Changing an antibody Fv against a cyanobacterial protein

The target is a putative restriction endonuclease domain-containing protein from Cyanophyceae, possibly just one domain of it.

Target sequence: MPDWTIEILSPGQSYTEVVKNILHCLSHGTQMGWLIDPAEQLVFVYCPNQSTAFYEEMEAKLPVPDFAEAFDLTVKELFAWLKE

Starting Fv, each chain numbered sequentially: VH: QVQLVQSGAEVKKPGASVKVSCKASGYTLIIDFIHWVRQAPGQGLEWMGTIFDVNGKANYAQKFQGRVSMTRDTSTSTVYMELSSLRYEDTAVYYCARTLLEQLGKNQFRINNSLAYWGQGTLVTVSS VL: QSVLTQPASVSGSPGQSITISCTGTSSDIGLTNYLSWYQQHPGKAPKLMIYEVTKRPSGVSSRFSGSKSGNTASLTISGLQAEDEADYYCFSYKNPELPVFGGGTKLTVL

The two are predicted to dock like this:
């Protein structure tokens, strides 16, 4: 399933509930899930049958679905965009 | 309701350039891809390229590589497509289109690579 | 460059079911679910009818359905109506191959 689900953590929101939502989507065909933590400026990346990774180094490239790979998105670029 | 409003029709001479704008409204922006698609009279749809709103990087069809430039202005929610060295065969309607953004919950979104929202089109006529 | 092949035209009578095919490579169709279908009436912008092979956006009639088998995707319109007369395009989007539209199919309702 080639979709991309994105969850943005808000202040006071349960990390556990957000992770459960992402895992539910992955078990139903979602190919990639992102959990974005704006307060910590990091992104957890979830893929089916793969270990979860997180990305916090500003110049790190974020894993994205195939249709978005050509755009070379970094952690820095994502969080600069989200501040707007 | 998401709306994409494009700039008005243009008449250009061969060798000139044209810059078409596409302004979005009704958005809560997250991660977004804007495509440019053209259609010559009586012809089918032709993908020209895609710009990623987050970082402004673009990916172009090989046919247009070197002649097309896609940019965005985040302060006005506007993207631009500029096509240079115009030829008669560049006469077409130019569309911008954006991906379907589905809100699954307050802070949960799903993105796909479909062309769900389309501008009204901009006719560019290249004639002497 | 990838090519998606569609029949130039198809026709049907009101109430019938018709199918429009879109044939490509394994990378364009067989190995990807990044495939969508667009309806275009004369003088208007295209409208998304099906995305991710089988999914309908809100507001699209359940008379429209999508499927694929091997390297061929299909759009099926059941209960054909006069307003279905339009041009139909498939579209495939997968890295590393660039996105591509099919050549389009004119549907005539007799």
């Amino acid at each position: 399933m080639p979709d991309w689900t994105i969850e943005i953590l808000s202040p006071g929101q349960s990390y556990t509930e957000v992770v459960k939502n992402i895992l539910h989507c992955l078990s139903h065909g979602t190919q990639m899930g992102w959990l974005i933590d704006p307060a910590e400026q990091l992104v957890f990346v979830y893929c089916p049958n793969q270990s979860t990774a997180f990305y916090e180094e500003m110049e790190a490239k974020l894993p994205v679905p195939d249709f978005a790979e050509a755009f070379d998105l970094t952690v820095k670029e994502l969080f600069a965009w989200l501040k707007e | 309701q998401v709306q994409l409003v494009q700039s008005g029709a243009e008449v250009k001479k061969p060798g000139a350039s044209v810059k078409v704008s596409c302004k979005a409204s009704g958005y809560t922006l997250i991660i977004d891809f804007i495509h440019w698609v053209r259609q010559a009279p009586g012809q089918g749809l032709e993908w020209m390229g895609t710009i990623f709103d987050v970082n402004g990087k673009a990916n172009y069809a090989q046919k247009f590589q070197g002649r097309v430039s896609m940019t965005r202005d985040t302060s006005t929610s506007t993207v631009y497509m500029e096509l240079s060295s115009l030829r008669y065969e560049d006469t077409a309607v130019y569309y911008c289109a954006r991906t379907l953004l589905e809100q699954l919950g307050k802070n949960q979104f799903r993105i796909n690579n479909s062309l769900a929202y389309w501008g009204q089109g901009t006719l560019v006529t290249v004639s002497s | 460059q990838s090519v998606l092949t569609q029949p130039a035209s198809v026709s049907g009578s009101p109430g019938q079911s018709i199918t429009i095919s879109c044939t490509g490579t394994s990378s364009d169709i067989g190995l990807t679910n990044y495939l969508s279908w667009y309806q275009q009436h004369p003088g208007k912008a295209p409208k998304l009818m099906i995305y991710e092979v089988t999914k309908r956006p809100s507001g699209v009639s359940s008379r429209f359905s999508g499927s694929k088998s091997g390297n061929t995707a299909s759009l099926t319109i059941s209960g054909l109506q006069a307003e279905d007369e339009a041009d139909y395009y498939c579209f495939s989007y997968k890295n590393p191959e660039l996105p591509v539209f099919g050549g389009g199919t004119k549907l005539t309702v007799l």

All structures and effects on binding here are a prediction model's estimates, presumably reasonable but never measured.

What happens when the starting design, the first parent, receives H:Gln108→Arg and H:Ile111→Phe, both in CDR-H3? (H: and L: mark the binder's heavy and light chains; unprefixed residues are the target's.)

Result: Predicted binding is essentially unchanged, and the parent stays. H:Arg108 turns a hydrogen bond with Glu7 into a salt bridge and reaches Asn21. H:Phe111 keeps the backbone hydrogen bond to Trp4 but trades contact with Ile6 for Trp4 and Phe67. Elsewhere, L:Asn95 loses its hydrogen bond to Glu69, so gains and losses may cancel.

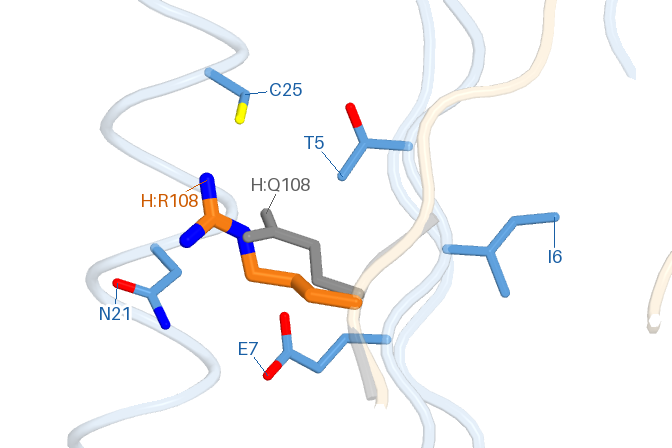
H:Gln108→Arg near Glu7 and Asn21, with the old side chain gray, the new one orange and target residues blue. Throughout, dashed lines are the polar contacts of just the one model drawn; the text counts only contacts that most of the models share.

How does a mutant with H:Ile30→Arg in CDR-H1 and H:Asp53→Thr in CDR-H2 fare?

Result: Affinity is expected to stay about level, so neither change is kept. H:Arg30 lies against Trp81, which the isoleucine only grazed, while H:Thr53 gives up most of the aspartate's contact with that ring. One contact seems to replace another. The H:Ile111 contact with Ile6 and the L:Asn95 bond to Glu69 also disappear.

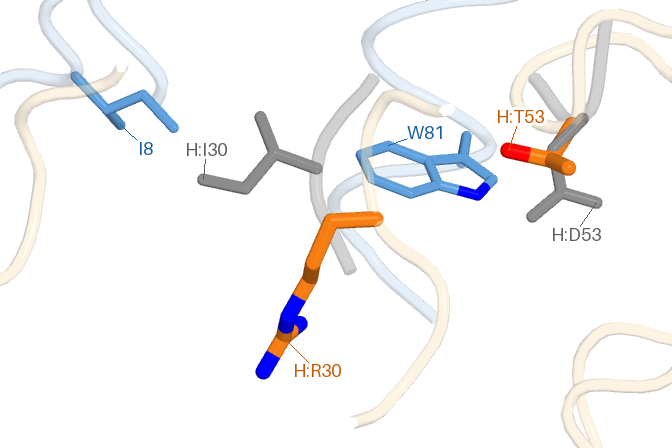
H:Ile30→Arg and H:Asp53→Thr with Ile8 and Trp81.

What follows from H:Asn112→Tyr and H:Asn113→Pro in CDR-H3, together with L:Pro96→Ser in CDR-L3?

Result: This is a predicted gain, and the mutant becomes the parent. H:Asn112 only brushed Phe67, whereas the tyrosine rests against Pro2. H:Pro113 retains the contact with Phe67, and neither residue at L:96 steadily touches the target. Aromatic rings pair well with proline, and H:Pro113 may stiffen the loop, but the changes cannot be credited separately.

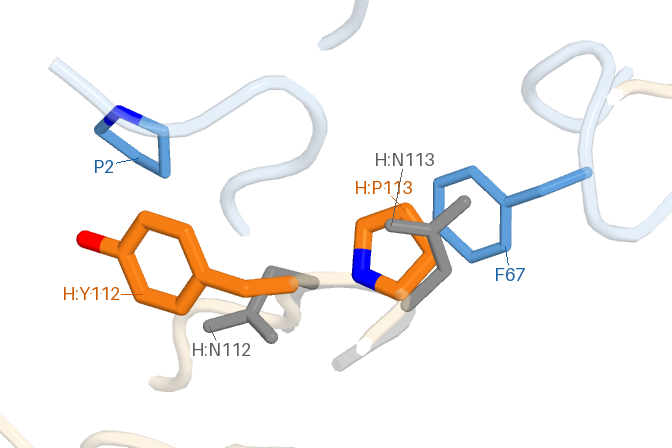
H:Asn113→Pro and H:Asn112→Tyr with Pro2 and Phe67.

What is the effect of H:Val54→Met in CDR-H2 with L:Tyr34→Arg in CDR-L1?

Result: The pair is expected to enhance affinity, and both changes are carried forward. The longer methionine keeps valine's contacts with Leu73 and Trp81 and adds Leu78. L:Arg34 still touches Phe67, and replaces tyrosine's hydrogen bond to Asp3 with salt bridges to Asp3 and Asp66. Each plausibly suits its surroundings, one hydrophobic and the other acidic. H:Thr28 also gains contact with Trp81, and H:Ile30 with Ile8, though a few other contacts lapse.

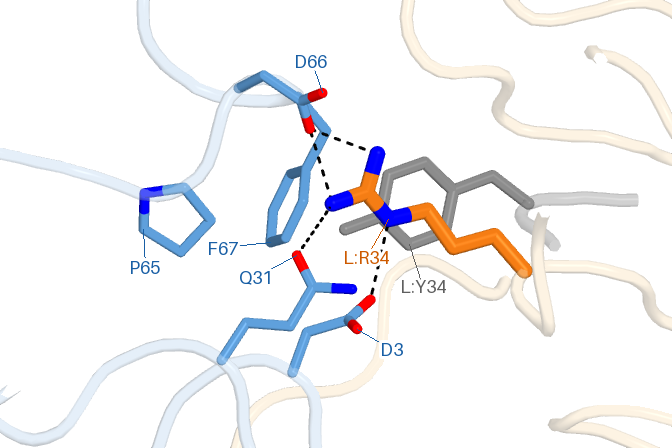
L:Tyr34→Arg with Asp3, Asp66 and Phe67.

How does the new parent respond to H:Thr50→Ala, H:Met54→Tyr and L:Arg34→Lys?

Result: The predicted loss is large, and the parent is retained. The model cannot place this mutant reliably, so no new contacts explain the outcome. Alanine might leave a gap beside Phe71, tyrosine might crowd Leu73, Leu78 and Trp81, and lysine might span two aspartates less well than arginine.

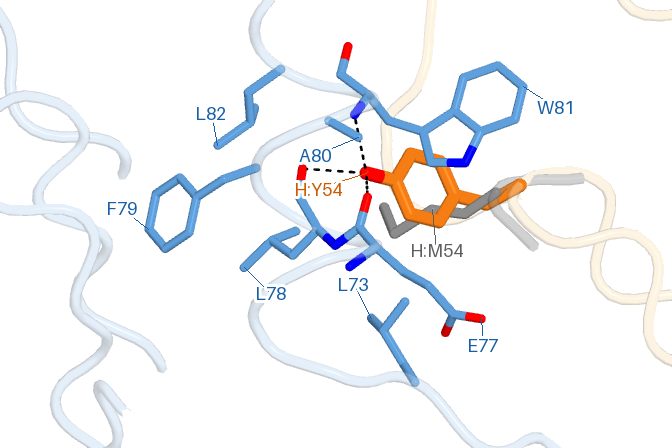
H:Met54→Tyr with Leu73, Leu78 and Trp81.

What about H:Asn55→Leu in CDR-H2 with H:Arg110→Ser in CDR-H3?

Result: This mutant is predicted to bind much more weakly and is set aside. H:Asn55 hydrogen-bonds to Glu77 and the backbone of Phe71. Leucine touches Leu73 and Glu77 but can form neither bond, probably leaving polar groups unsatisfied. H:Ser110 still meets Pro2, as the arginine did, although its share of the loss is unknown.

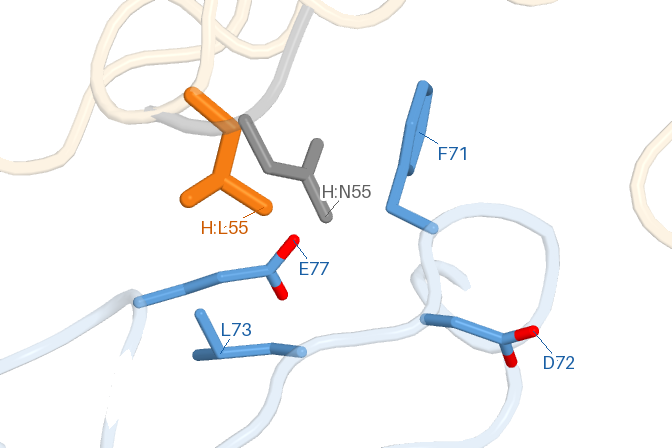
H:Asn55→Leu with Phe71, Leu73 and Glu77.

Where do H:Phe52→Thr in CDR-H2 and H:Gln108→His lead?

Result: Predicted binding is reduced, so the parent stands. Phenylalanine covers both Phe71 and Leu73, but the small threonine reaches only Phe71. H:His108 preserves the hydrogen bond to Glu7 and adds one to Thr5, while neighboring H:Phe109 loses Ile8. The lost hydrophobic contact may outweigh the added polar bonding.

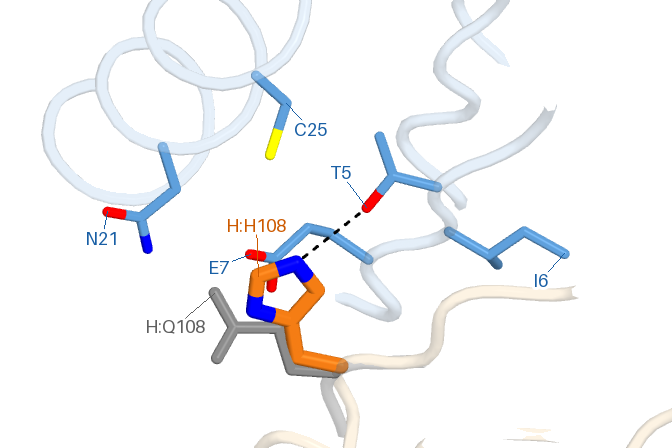
H:Gln108→His with Thr5 and Glu7.

What happens when H:Ile111→Phe is paired with L:Leu98→Asn in CDR-L3?

Result: Predicted binding is improved, making this mutant the parent. H:Phe111 keeps the backbone bond and side-chain contact with Trp4 and exchanges Ile6 for Phe67, joining an aromatic cluster. L:98 has no lasting target contact before or after. The ring is a tempting explanation, but it brought no net gain in the first mutant, so the partner change or the altered parent may matter.

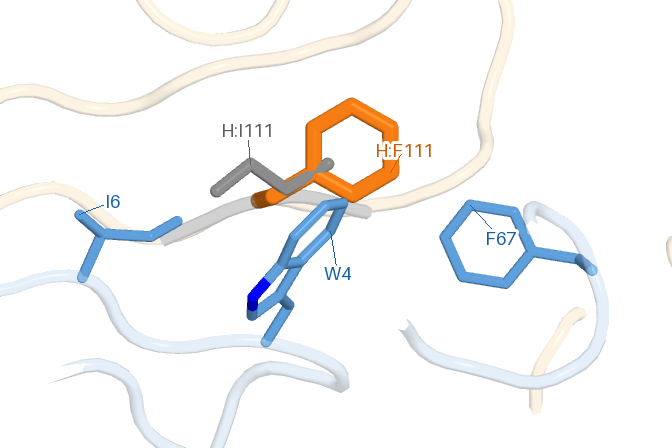
H:Ile111→Phe with Trp4, Ile6 and Phe67.

How do H:Phe109→Trp in CDR-H3 and L:Asn95→Tyr in CDR-L3 affect binding?

Result: They are expected to reduce affinity and are not kept. H:Trp109 retains the backbone bond to Ile6 and the contact with Ile8, adding side-chain contact with Ile6 and a backbone hydrogen bond to Thr5. L:Tyr95 sits against Asp66, which asparagine hardly reached. These added contacts do not explain the loss.

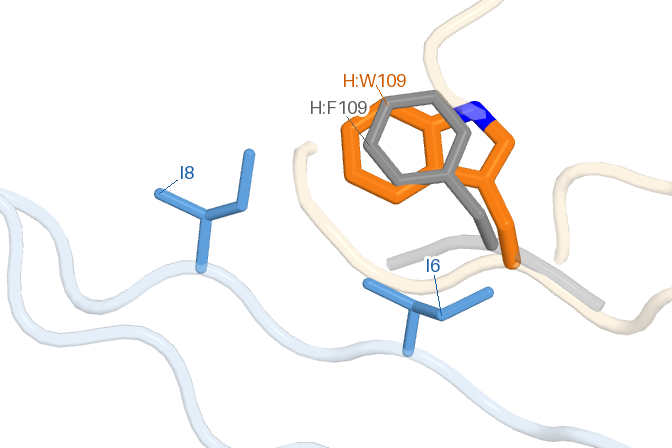
H:Phe109→Trp with Ile6 and Ile8.

What comes of combining H:Ile30→Tyr, H:Phe52→Leu and H:Phe109→Tyr?

Result: A large loss is predicted, leaving the parent in place. H:Tyr30 keeps Leu82 but swaps Ile8 for Trp81. H:Tyr109 also loses Ile8, despite keeping its backbone bond to Ile6 and adding one to Thr5. H:Leu52, like threonine earlier, holds Phe71 but misses Leu73. Thinner hydrophobic cover at both Ile8 and Leu73 is a plausible cause.

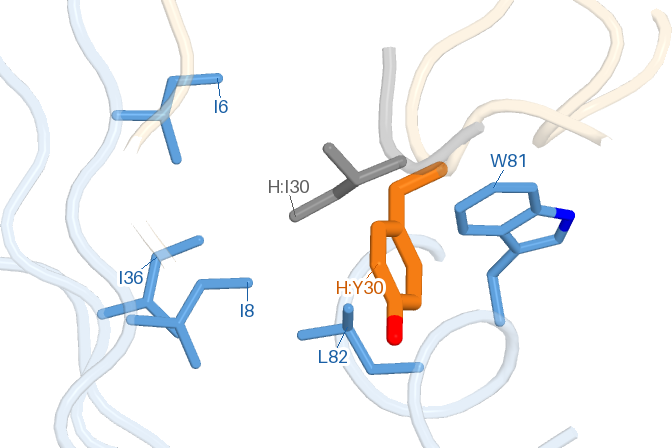
H:Ile30→Tyr with Ile8, Trp81 and Leu82.

What if H:Leu101→Ile in CDR-H3 accompanies the reversion L:Arg34→Tyr?

Result: Predicted binding is sharply reduced, and the mutant is dropped. Tyrosine still touches Phe67 but cannot supply the salt bridges to Asp3 and Asp66. Neither residue at H:101 makes steady target contact. The missing charge is the likelier cause, though an indirect effect on the shape of CDR-H3 remains possible.

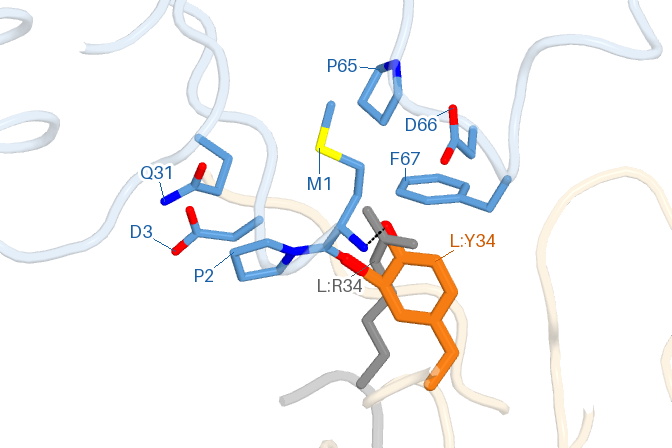
L:Arg34→Tyr with Asp3, Asp66 and Phe67.

How does the combination of H:Asn55→Met and H:Asn107→Leu in CDR-H3 compare with the parent?

Result: It is expected to reduce affinity greatly, so both asparagines stay. H:Met55 touches Leu73, Glu77 and Leu78 but forfeits the hydrogen bonds to Phe71 and Glu77. H:Leu107 keeps the backbone bond to Ile8 but merely touches Ser10, to which asparagine was hydrogen-bonded. Nonpolar contact appears to be a poor substitute at one or both sites.

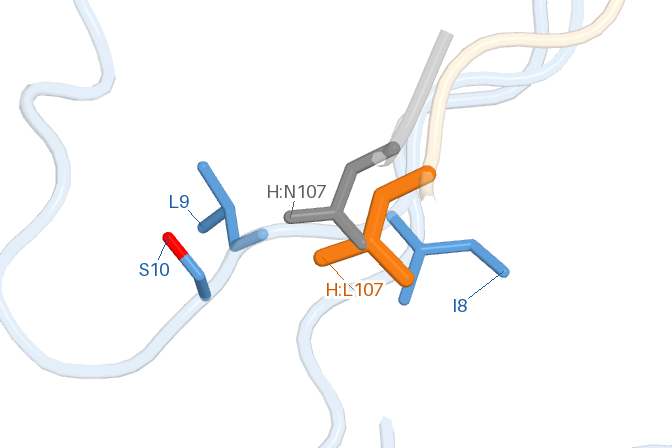
H:Asn107→Leu with Ile8 and Ser10.

What do H:Phe52→Trp and H:Asn107→Arg do together?

Result: The mutant is predicted to bind more weakly and does not replace the parent. Tryptophan keeps Phe71 and Leu73 and adds Trp4 and Val64, while arginine preserves the hydrogen bonds to Ile8 and Ser10. These contacts do not account for the loss. Elsewhere, H:Thr28 loses Trp81 and H:Ile30 loses Ile8 and Leu82, so the bulkier residues may displace CDR-H1.

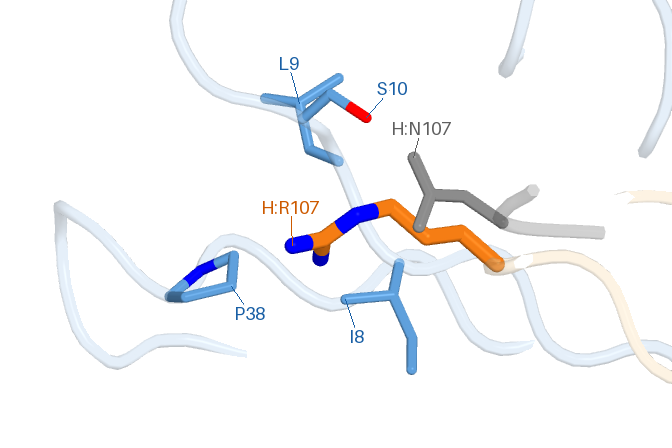
H:Asn107→Arg with Ile8 and Ser10.

What is the outcome of L:Tyr93→Leu and L:Ser96→Asp, both in CDR-L3?

Result: The predicted loss is large, and neither change is adopted. L:Ser96 only skims Asp66, Phe67 and Glu69, but aspartate puts a negative charge near both acidic residues, which probably repel it. L:Leu93 still contacts Phe67, although without tyrosine's aromatic ring.

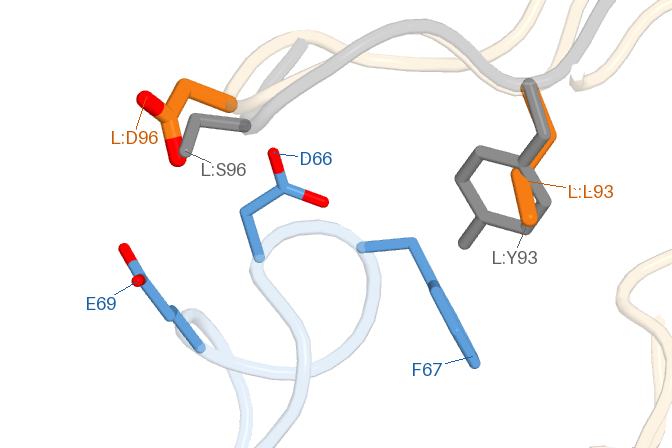
L:Ser96→Asp and L:Tyr93→Leu with Asp66, Phe67 and Glu69.

How does a mutant carrying H:Asn55→Tyr and L:Arg34→Met behave?

Result: Predicted binding is far weaker, so the parent remains. No trustworthy bound arrangement emerges, leaving no new contacts to inspect. Methionine cannot form arginine's salt bridges, and tyrosine is unlikely to reproduce asparagine's short-range bonds to Phe71 and Glu77. Either could contribute.

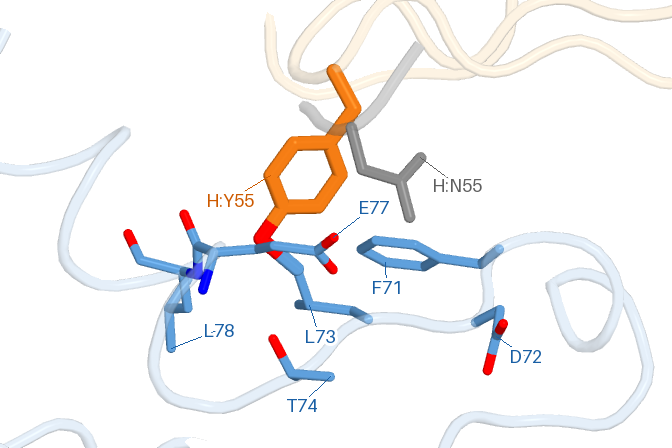
H:Asn55→Tyr with Phe71, Leu73 and Glu77.

What follows from L:Arg34→His, L:Tyr93→Ala and L:Ser96→Asn?

Result: The trio is expected to reduce affinity substantially and is not kept. Histidine, usually uncharged, still touches Phe67 but offers Asp3 and Asp66 hydrogen bonds in place of salt bridges. L:Ala93 loses tyrosine's contact with Phe67. L:Asn96 now touches Phe67 and hydrogen-bonds to its backbone, apparently without making up for the lost charge and ring.

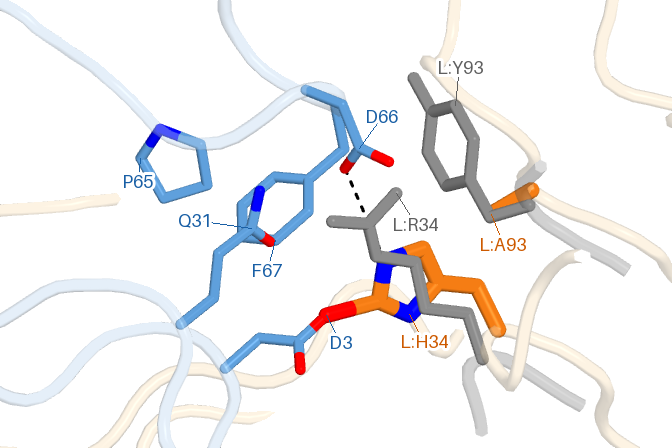
L:Arg34→His and L:Tyr93→Ala with Asp3, Asp66 and Phe67.

The best design overall is the parent carrying H:Val54→Met, H:Ile111→Phe, H:Asn112→Tyr, H:Asn113→Pro, L:Tyr34→Arg, L:Pro96→Ser and L:Leu98→Asn. It is predicted to bind much more tightly than the starting design, with moderate confidence in the modelled interface.

Final sequence: VH: QVQLVQSGAEVKKPGASVKVSCKASGYTLIIDFIHWVRQAPGQGLEWMGTIFDMNGKANYAQKFQGRVSMTRDTSTSTVYMELSSLRYEDTAVYYCARTLLEQLGKNQFRFYPSLAYWGQGTLVTVSS VL: QSVLTQPASVSGSPGQSITISCTGTSSDIGLTNRLSWYQQHPGKAPKLMIYEVTKRPSGVSSRFSGSKSGNTASLTISGLQAEDEADYYCFSYKNSENPVFGGGTKLTVL

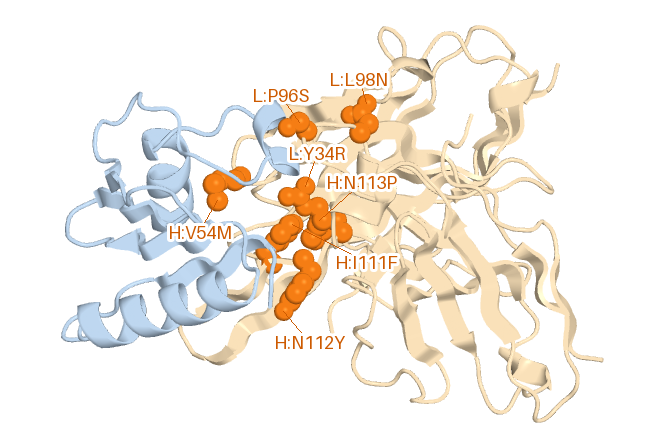
The whole final complex, with the target pale blue, the binder pale orange and side chains that differ from the start as orange spheres.

What, then, does this target want from a binder? Every mutant combined changes, so preferences at single positions are inferences. The predictions favor a CDR-H3 that runs along the target's strand, with backbone hydrogen bonds from H:107, H:109 and H:111 to Ile8, Ile6 and Trp4. Polar side chains at H:107 and H:108 serve Ser10 and Glu7, and H:Tyr112 covers Pro2.

They also favor hydrophobic cover of Trp4, Phe67 and Phe71 by H:Phe33, H:Phe111, H:Pro113 and L:Tyr93. H:Phe52 spans Phe71 and Leu73, the flexible H:Met54 fits Leu73, Leu78 and Trp81, and H:Ile30 and H:Phe109 cover Ile8. Two polar features stand out: H:Asn55 bonding to Glu77 and the Phe71 backbone, and L:Arg34 bridging Asp3 and Asp66. Every mutant that replaced either had a large predicted loss, even the one with lysine at L:34.

The predictions argue against hydrophobic replacements at those two sites, a negative charge at L:96 beside Asp66 and Glu69, and smaller side chains at H:52 or L:93. Nor do they favor bulk for its own sake: mutants with tryptophan at H:52 or H:109 gained contacts there yet are predicted to bind more weakly.